# Designing a minibinder against THEM4

The target is acyl-coenzyme A thioesterase THEM4 from Caulobacteraceae.

Target sequence: MTAARDHVERTPVGDGVRLCASCIPRGRCRLGIGGEGLDADGVAHFHLVCDDGHEGGPGVAHGGWTAAVLDEMLGSVALLHKRLTVTKSLTVEFLRPVPINQPLRGRSWNERIEGHRWHNVGEITLAATGALLGRAAGVFSERDPSHFQRHQDWLAAQIGKAED

Starting binder: VSLLEAIIFEFLDEFDFIIENATLTITPSDDDDDDDPDDLTITATLTQDYRDENGNPRRRTKTGTFN

Predicted structure:
Amino acid sequence: MTAARDHVERTPVGDGVRLCASCIPRGRCRLGIGGEGLDADGVAHFHLVCDDGHEGGPGVAHGGWTAAVLDEMLGSVALLHKRLTVTKSLTVEFLRPVPINQPLRGRSWNERIEGHRWHNVGEITLAATGALLGRAAGVFSERDPSHFQRHQDWLAAQIGKAED
Amino acid sequence: VSLLEAIIFEFLDEFDFIIENATLTITPSDDDDDDDPDDLTITATLTQDYRDENGNPRRRTKTGTFN
Repeated sequence: MTAARDHVERTPVGDGVRLCASCIPRGRCRLGIGGEGLDADGVAHFHLVCDDGHEGGPGVAHGGWTAAVLDEMLGSVALLHKRLTVTKSLTVEFLRPVPINQPLRGRSWNERIEGHRWHNVGEITLAATGALLGRAAGVFSERDPSHFQRHQDWLAAQIGKAED
Repeated sequence: VSLLEAIIFEFLDEFDFIIENATLTITPSDDDDDDDPDDLTITATLTQDYRDENGNPRRRTKTGTFN
């Protein structure tokens, strides 16, 4: 527990969202995700905007953007509780087209935990009207930080060999 | 997320740029939590309900496998 909490708390944050390595220099998520954190009922809330770099058709987000954002939102449920998970499966429903450059809202939460597996769900809505645009359900397998660190160490060793 | 993101974008790139009334399912081929993620084979399935040119309800499905 303490090691997992320390890892999550040290991750750089931009616009309320933990940043991956490629997003740290820009100070915000490349997918346009901003977070507001957990509410009193344990529901995670997000501010979302799909910029035109992820346009799939005229004025519409690429379906890949919608799915990637839902995966991140669902995975963040455990992270907001200082627990680390990896995606095991994801099901996404594309209900209506997602507009680019419009304010959207994300919500995600845990429905149940079975052993080390978190069953999380989430939705993307249009901020102006509350219209439901997409939703997802996924299974996320909990990992401790030593597992993640061992993988990072292995990867660094592989890259170092290739650059000799 | 970045490998899953790339797979999702590549898999969906062949569909109409406006996706609605569709369901995407992504599963690794290995259900064991203890397995090394470097060995992943990922299966993606998209199912979409649409109406044909005569207005009749139809369903189509695409499946892809990624290593």

All structures and binding outcomes here are computed predictions, not measurements.

1. I19V shortens a binder loop residue that rests against target Phe94. The variant's predicted binding parallels that of the starting design, which remains the best design so far. Val19 touches target Pro97 instead, while binder Ile18 moves from Pro97 to Phe94, so the neighbours may compensate by trading partners.

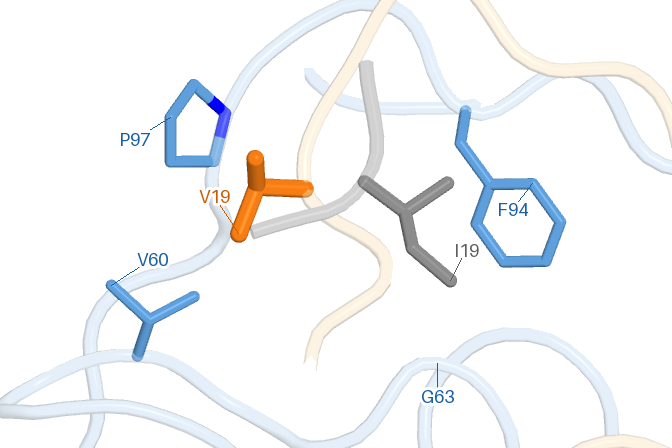
I19V with target Val60, Gly63, Phe94 and Pro97, showing the old side chain in gray, the new in orange and target residues in blue. Here and below, any dashes link polar atoms that lie close in one sampled model; a bond that most other predictions lack is treated as absent in the text.

2. D13N+N21Y+T23V changes binder Asn21, whose backbone hydrogen-bonds to target Phe94, along with Asp13 and Thr23, which graze target His62 and Thr91 to Glu93, respectively. Versus the best design so far, the variant is predicted to be a far weaker binder and is dropped. It has no reliable placement on the target. Tyrosine may disturb the strand pairing, but no swap can be singled out.

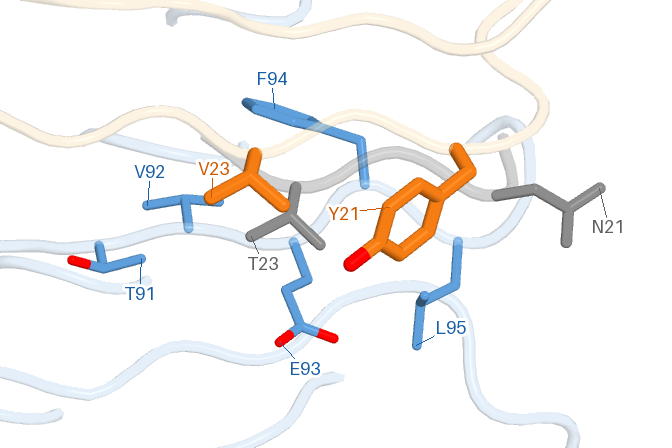
N21Y+T23V beside target Thr91 through Leu95.

3. F9Y+D13G+E20W alters binder Phe9, which lies against target His62, Gly64 and Trp65, together with Asp13 near target His62 and Glu20 on target Pro97. Modelled binding is much weaker than that of the best design so far, and the swaps are discarded. No dependable pose emerges. An added hydroxyl, a helix-loosening glycine or a bulky tryptophan could each be responsible.

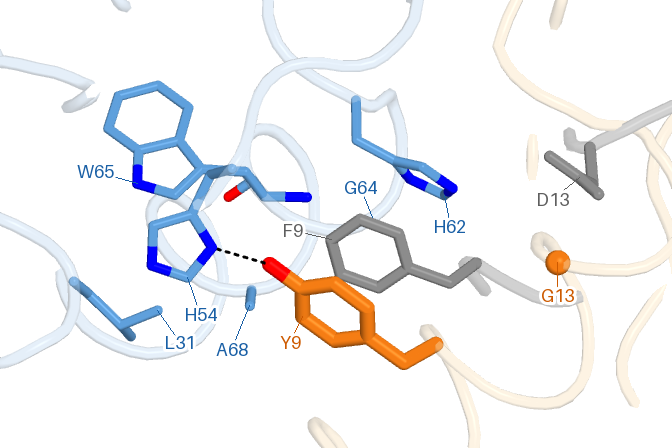
F9Y+D13G with target His54, His62, Gly64 and Trp65.

4. D34E lengthens an acidic binder loop residue with no stable target contact. The swap seems binding-neutral in the prediction and is not kept. Glu34 only brushes target Arg150, and binder Phe17 picks up target Gly56, apparently too little to matter.

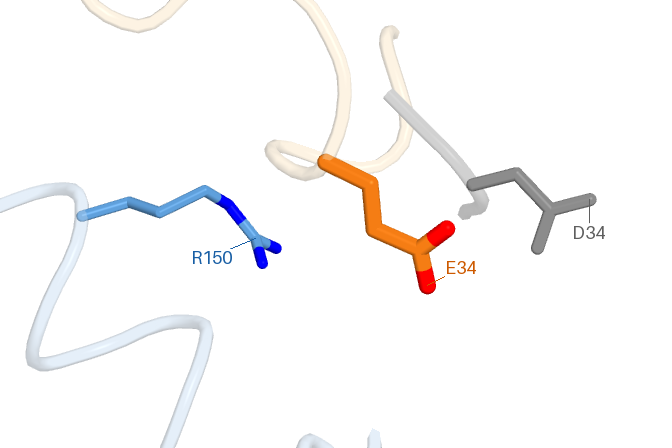
D34E near target Arg150, with the old binder laid onto the new pose.

5. F9Q puts a polar amide in place of the binder ring that meets target His62, Gly64 and Trp65. Predicted binding strength shrinks, so Phe9 stays. The variant cannot be placed with confidence. Because this swap comes alone, it suggests that the patch prefers a broad nonpolar face, which can lie close against the backbone at a glycine.

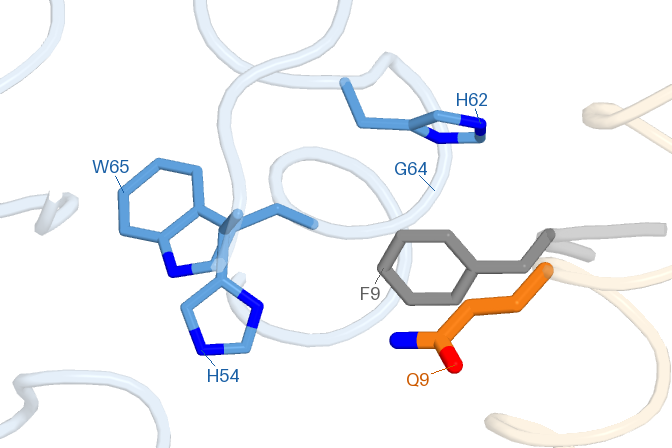
F9Q among target His54, His62, Gly64 and Trp65.

6. L12A trims the binder helix residue that sits on target Gly63. The variant's computed binding underperforms the best design so far by a wide margin, and leucine is retained. The pose becomes uncertain, probably because alanine is too short to reach a glycine, which has no side chain to meet it halfway.

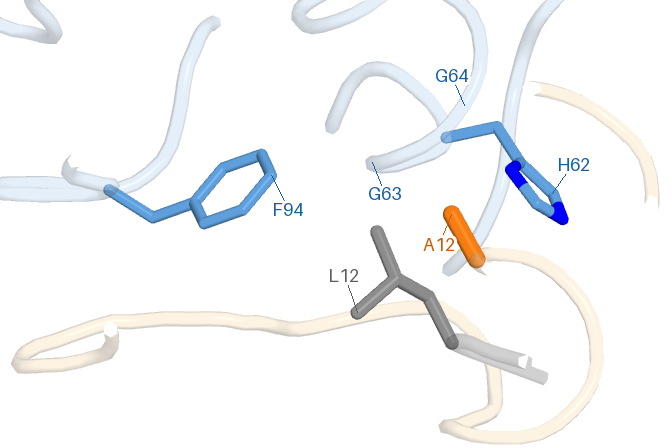
L12A facing target His62, Gly63, Gly64 and Phe94.

7. I8N+L12F+I19V changes binder Ile8, on target Gly64 and Ala67, plus Leu12 on target Gly63 and Ile19 on target Phe94. Versus the best design so far, this is expected to be a much weaker binder, and it is set aside. It finds no convincing pose. Since I19V alone is neutral, suspicion falls on the polar asparagine at a nonpolar contact, the larger ring, or the combination.

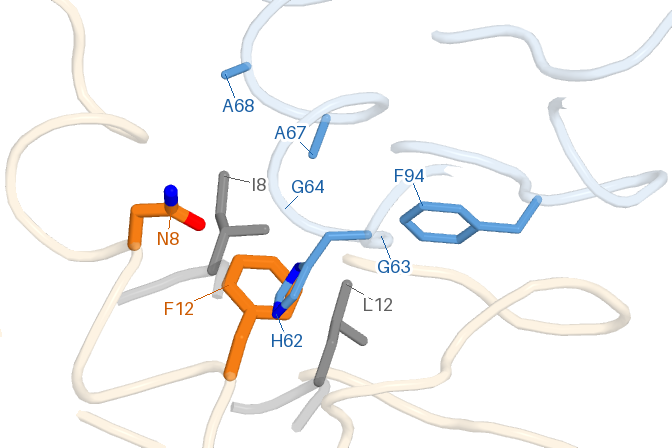
I8N+L12F with target Gly63, Gly64, Ala67 and Phe94.

8. I19A cuts the binder side chain on target Phe94 down to a methyl group. Modelled binding is stronger than that of the starting design, making this the best design so far. Ala19 still touches Phe94, so the contacts do not explain the gain. Perhaps a small, unbranched residue lets the loop settle more easily than isoleucine or valine does.

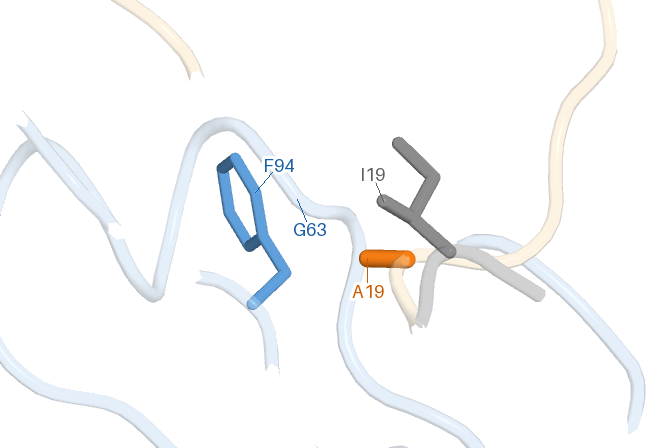
I19A beside target Gly63 and Phe94.

9. D34E is now made on the I19A design, where binder Asp34 forms a salt bridge with target Arg143. The swap seems neutral for predicted binding and is not carried forward. Glu34 keeps that bridge, adds one to target Arg117 and hydrogen-bonds to target His116 and Ser141. Such polar contacts may only repay the cost of shedding water and ordering a loop.

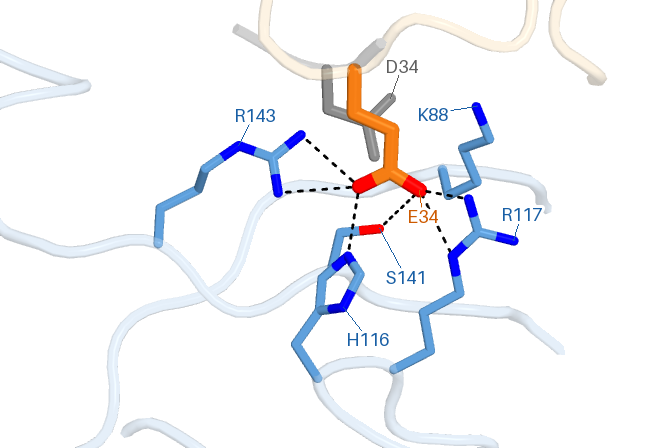
D34E with target His116, Arg117, Ser141 and Arg143.

10. L12F+I26V+P28V changes binder Leu12 on target Gly63, Ile26, which pairs with the backbone of target Leu90, and Pro28 against target Lys88. Predicted binding strength grows, and all three swaps join the best design so far. Phe12 spreads across target His62, Gly63, Gly64 and Phe94, although binder Ile8 loosens its packing and binder Glu5 loses its salt bridge to target Arg30. Val26 preserves its pairing, and Val28 adds a backbone hydrogen bond to Lys88. Unlike proline, valine has a backbone NH and suits a strand. Either the wider packing or the longer pairing could account for the gain, and the tolerated ring makes I8N the likelier culprit in variant 7.

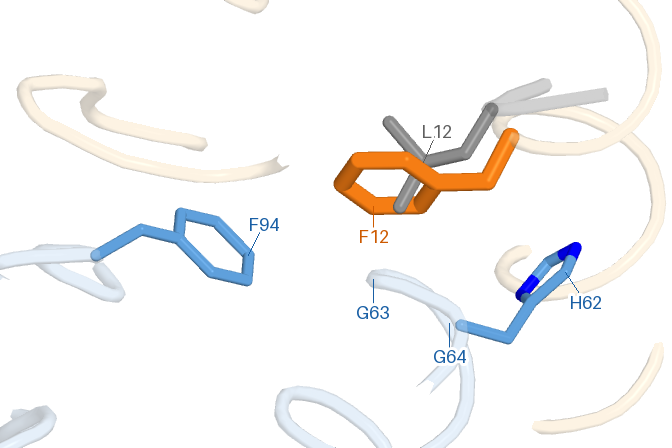
L12F with target His62, Gly63, Gly64 and Phe94.

11. E5D+F9E+E20D shortens binder Glu5, beside target Ala68, Asp71 and Glu72, and Glu20, on target Arg96 and Pro97. It also replaces Phe9, now against target Leu31, Gly64, Trp65 and Ala68. The variant's predicted binding underperforms the best design so far, and it is dropped. The aspartates keep the same partners, while Glu9 trades the ring's packing for a salt bridge to target Arg30. As with F9Q, a polar side chain seems a poor substitute.

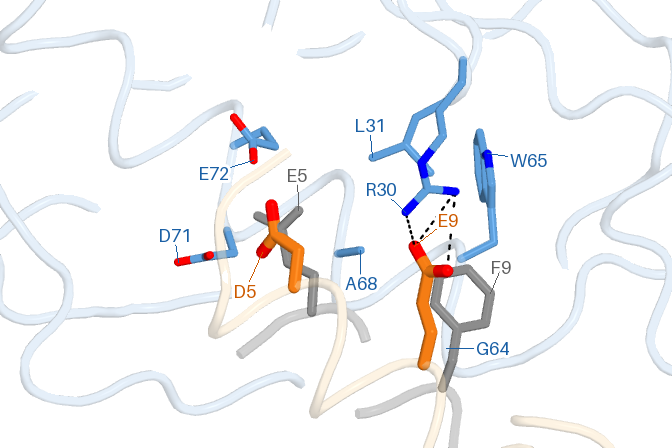
E5D+F9E with target Arg30, Trp65, Asp71 and Glu72.

12. I8L+E20V+D34E changes binder Ile8, now only skimming target Gly64 and Ala67, Glu20 on target Arg96 and Pro97, and Asp34, currently without a steady partner. Versus the best design so far, the variant is predicted to be the stronger binder and takes its place. Leu8 settles on Ala67, Val20 keeps the same neighbours, and Glu34 has no lasting contact. Binder Leu46 now meets target Phe94, while binder Leu24 shifts its packing to target Val92. With D34E twice neutral alone, improved nonpolar fit at position 8 or 20 is the likelier cause.

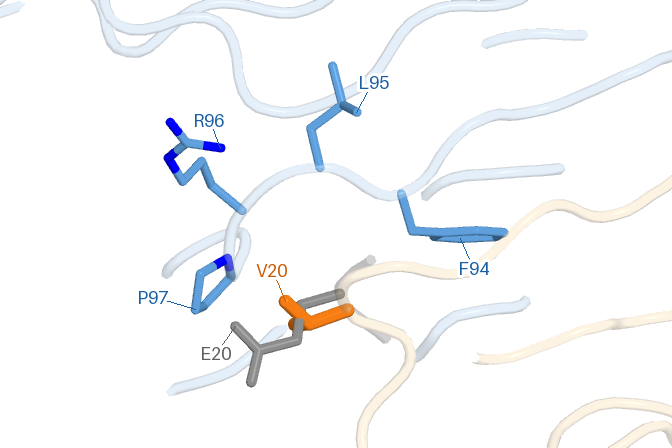
E20V beside target Phe94, Leu95, Arg96 and Pro97.

13. T23N+V26L+L46Q alters the binder's strands, where Thr23 lightly touches target Thr91 to Glu93, Val26 pairs with target Leu90, and Leu46 contacts target Phe94. Computed binding is far weaker than that of the best design so far, so none is kept. The placement is unreliable. Losing strand-favoring, beta-branched residues may unsettle the sheet, or glutamine may be too polar beside Phe94.

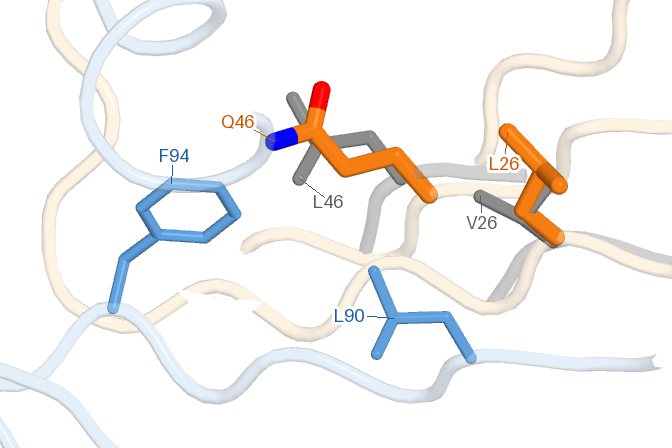
V26L+L46Q with target Leu90 and Phe94.

14. F9M+D13N+V28Q replaces binder Phe9, on target Leu31, His54, Gly64 and Trp65, Asp13, hydrogen-bonded to target His62, and Val28, on target Lys88. The set seems to hurt predicted binding badly and is discarded. Met9 reaches only Gly64 and Trp65, Asn13 keeps its hydrogen bond, and Gln28 stays paired with Lys88 but loses its packing there. The lost packing plausibly outweighs a new hydrogen bond from Gln28 to the backbone of target Thr87.

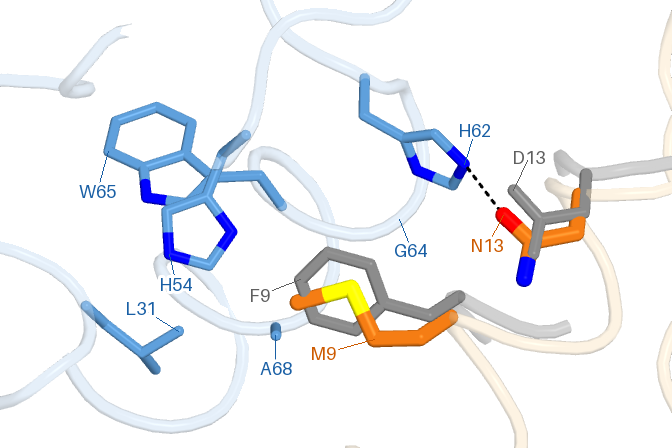
F9M+D13N with target Leu31, His54, His62 and Trp65.

15. A19W+L24W+T27Q enlarges binder Ala19 on target Phe94, Leu24 on target Val92, and Thr27, which grazes target Lys88 and Ser89. Expected binding strength shrinks sharply, leaving the best design so far unchanged. Both tryptophans reach Phe94, but binder Phe9 loses target Leu31, His54 and Trp65. The added bulk may push the helix out of position, consistent with the benefit of alanine at 19.

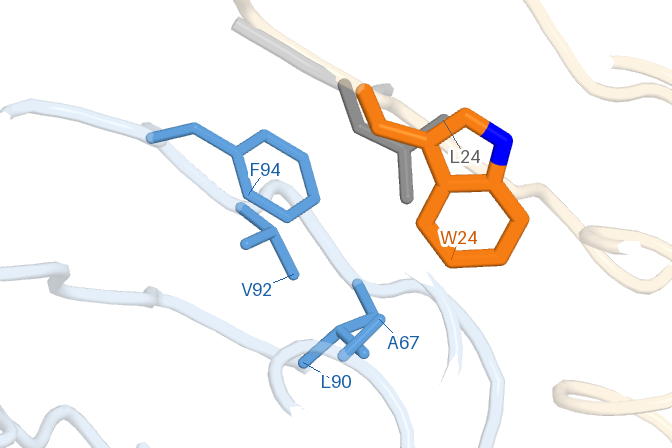
L24W among target Ala67, Leu90, Val92 and Phe94.

16. D13N+T25D+L46A changes binder Asp13, bonded to target His62, Thr25, lightly touching target Leu90 and Thr91, and Leu46, on target Phe94. The variant's modelled binding underperforms the best design so far, and it is not kept. Asn13 retains its bond and Asp25 gains one to Thr91, but Ala46 loses contact. That missing packing may be the cost, even though binder Leu24 returns to Phe94.

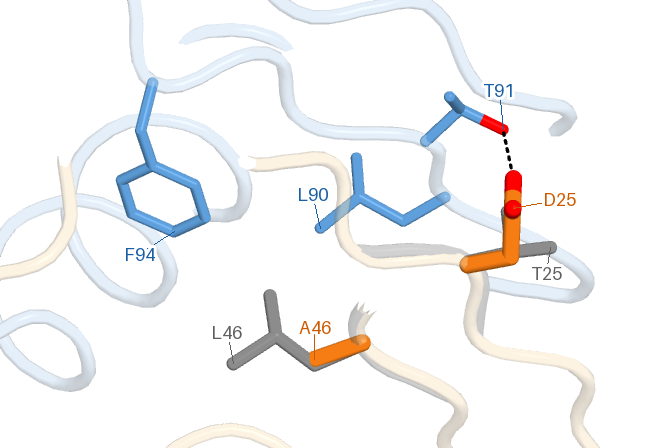
T25D+L46A with target Leu90, Thr91 and Phe94.

The best design overall is variant 12, which carries I8L+L12F+I19A+E20V+I26V+P28V+D34E. It has a confidently modelled interface and is predicted to bind far better than the starting design.

Final binder: VSLLEAILFEFFDEFDFIAVNATLTVTVSDDDDEDDPDDLTITATLTQDYRDENGNPRRRTKTGTFN

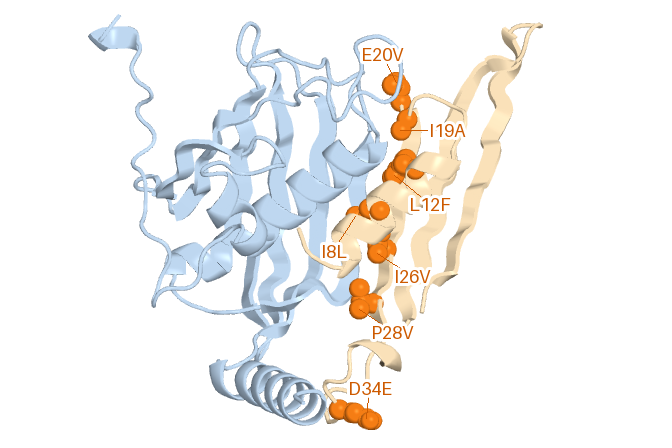
The final complex, with the target in pale blue, the binder in pale orange and side chains that differ from the start as orange spheres.

The predictions favor a binder helix that lays large nonpolar side chains over the target's Gly63 to Ala67 surface. Binder position 9 does best as phenylalanine, and position 12 appears to need bulk, with phenylalanine covering more than leucine. Leucine suits position 8, although its contribution is never isolated, and binder Asp13 supplies a hydrogen bond to target His62.

They also favor a binder strand, positions 21 to 28, that pairs with the backbone of target Phe94, Val92, Leu90 and Lys88, with valine fitting at binder positions 26 and 28. Around target Val92 to Pro97, the preferred binder has a small alanine at 19, valine at 20 and leucines at 24 and 46. The predictions argue against polar swaps at binder positions 8, 9 and 46, trimming 12 or 46, and tryptophans at 19 and 24, though only F9Q and L12A test these warnings singly. Extra polar contacts from the binder's acidic loop bring no predicted gain, and elsewhere they do not appear to make up for lost nonpolar packing.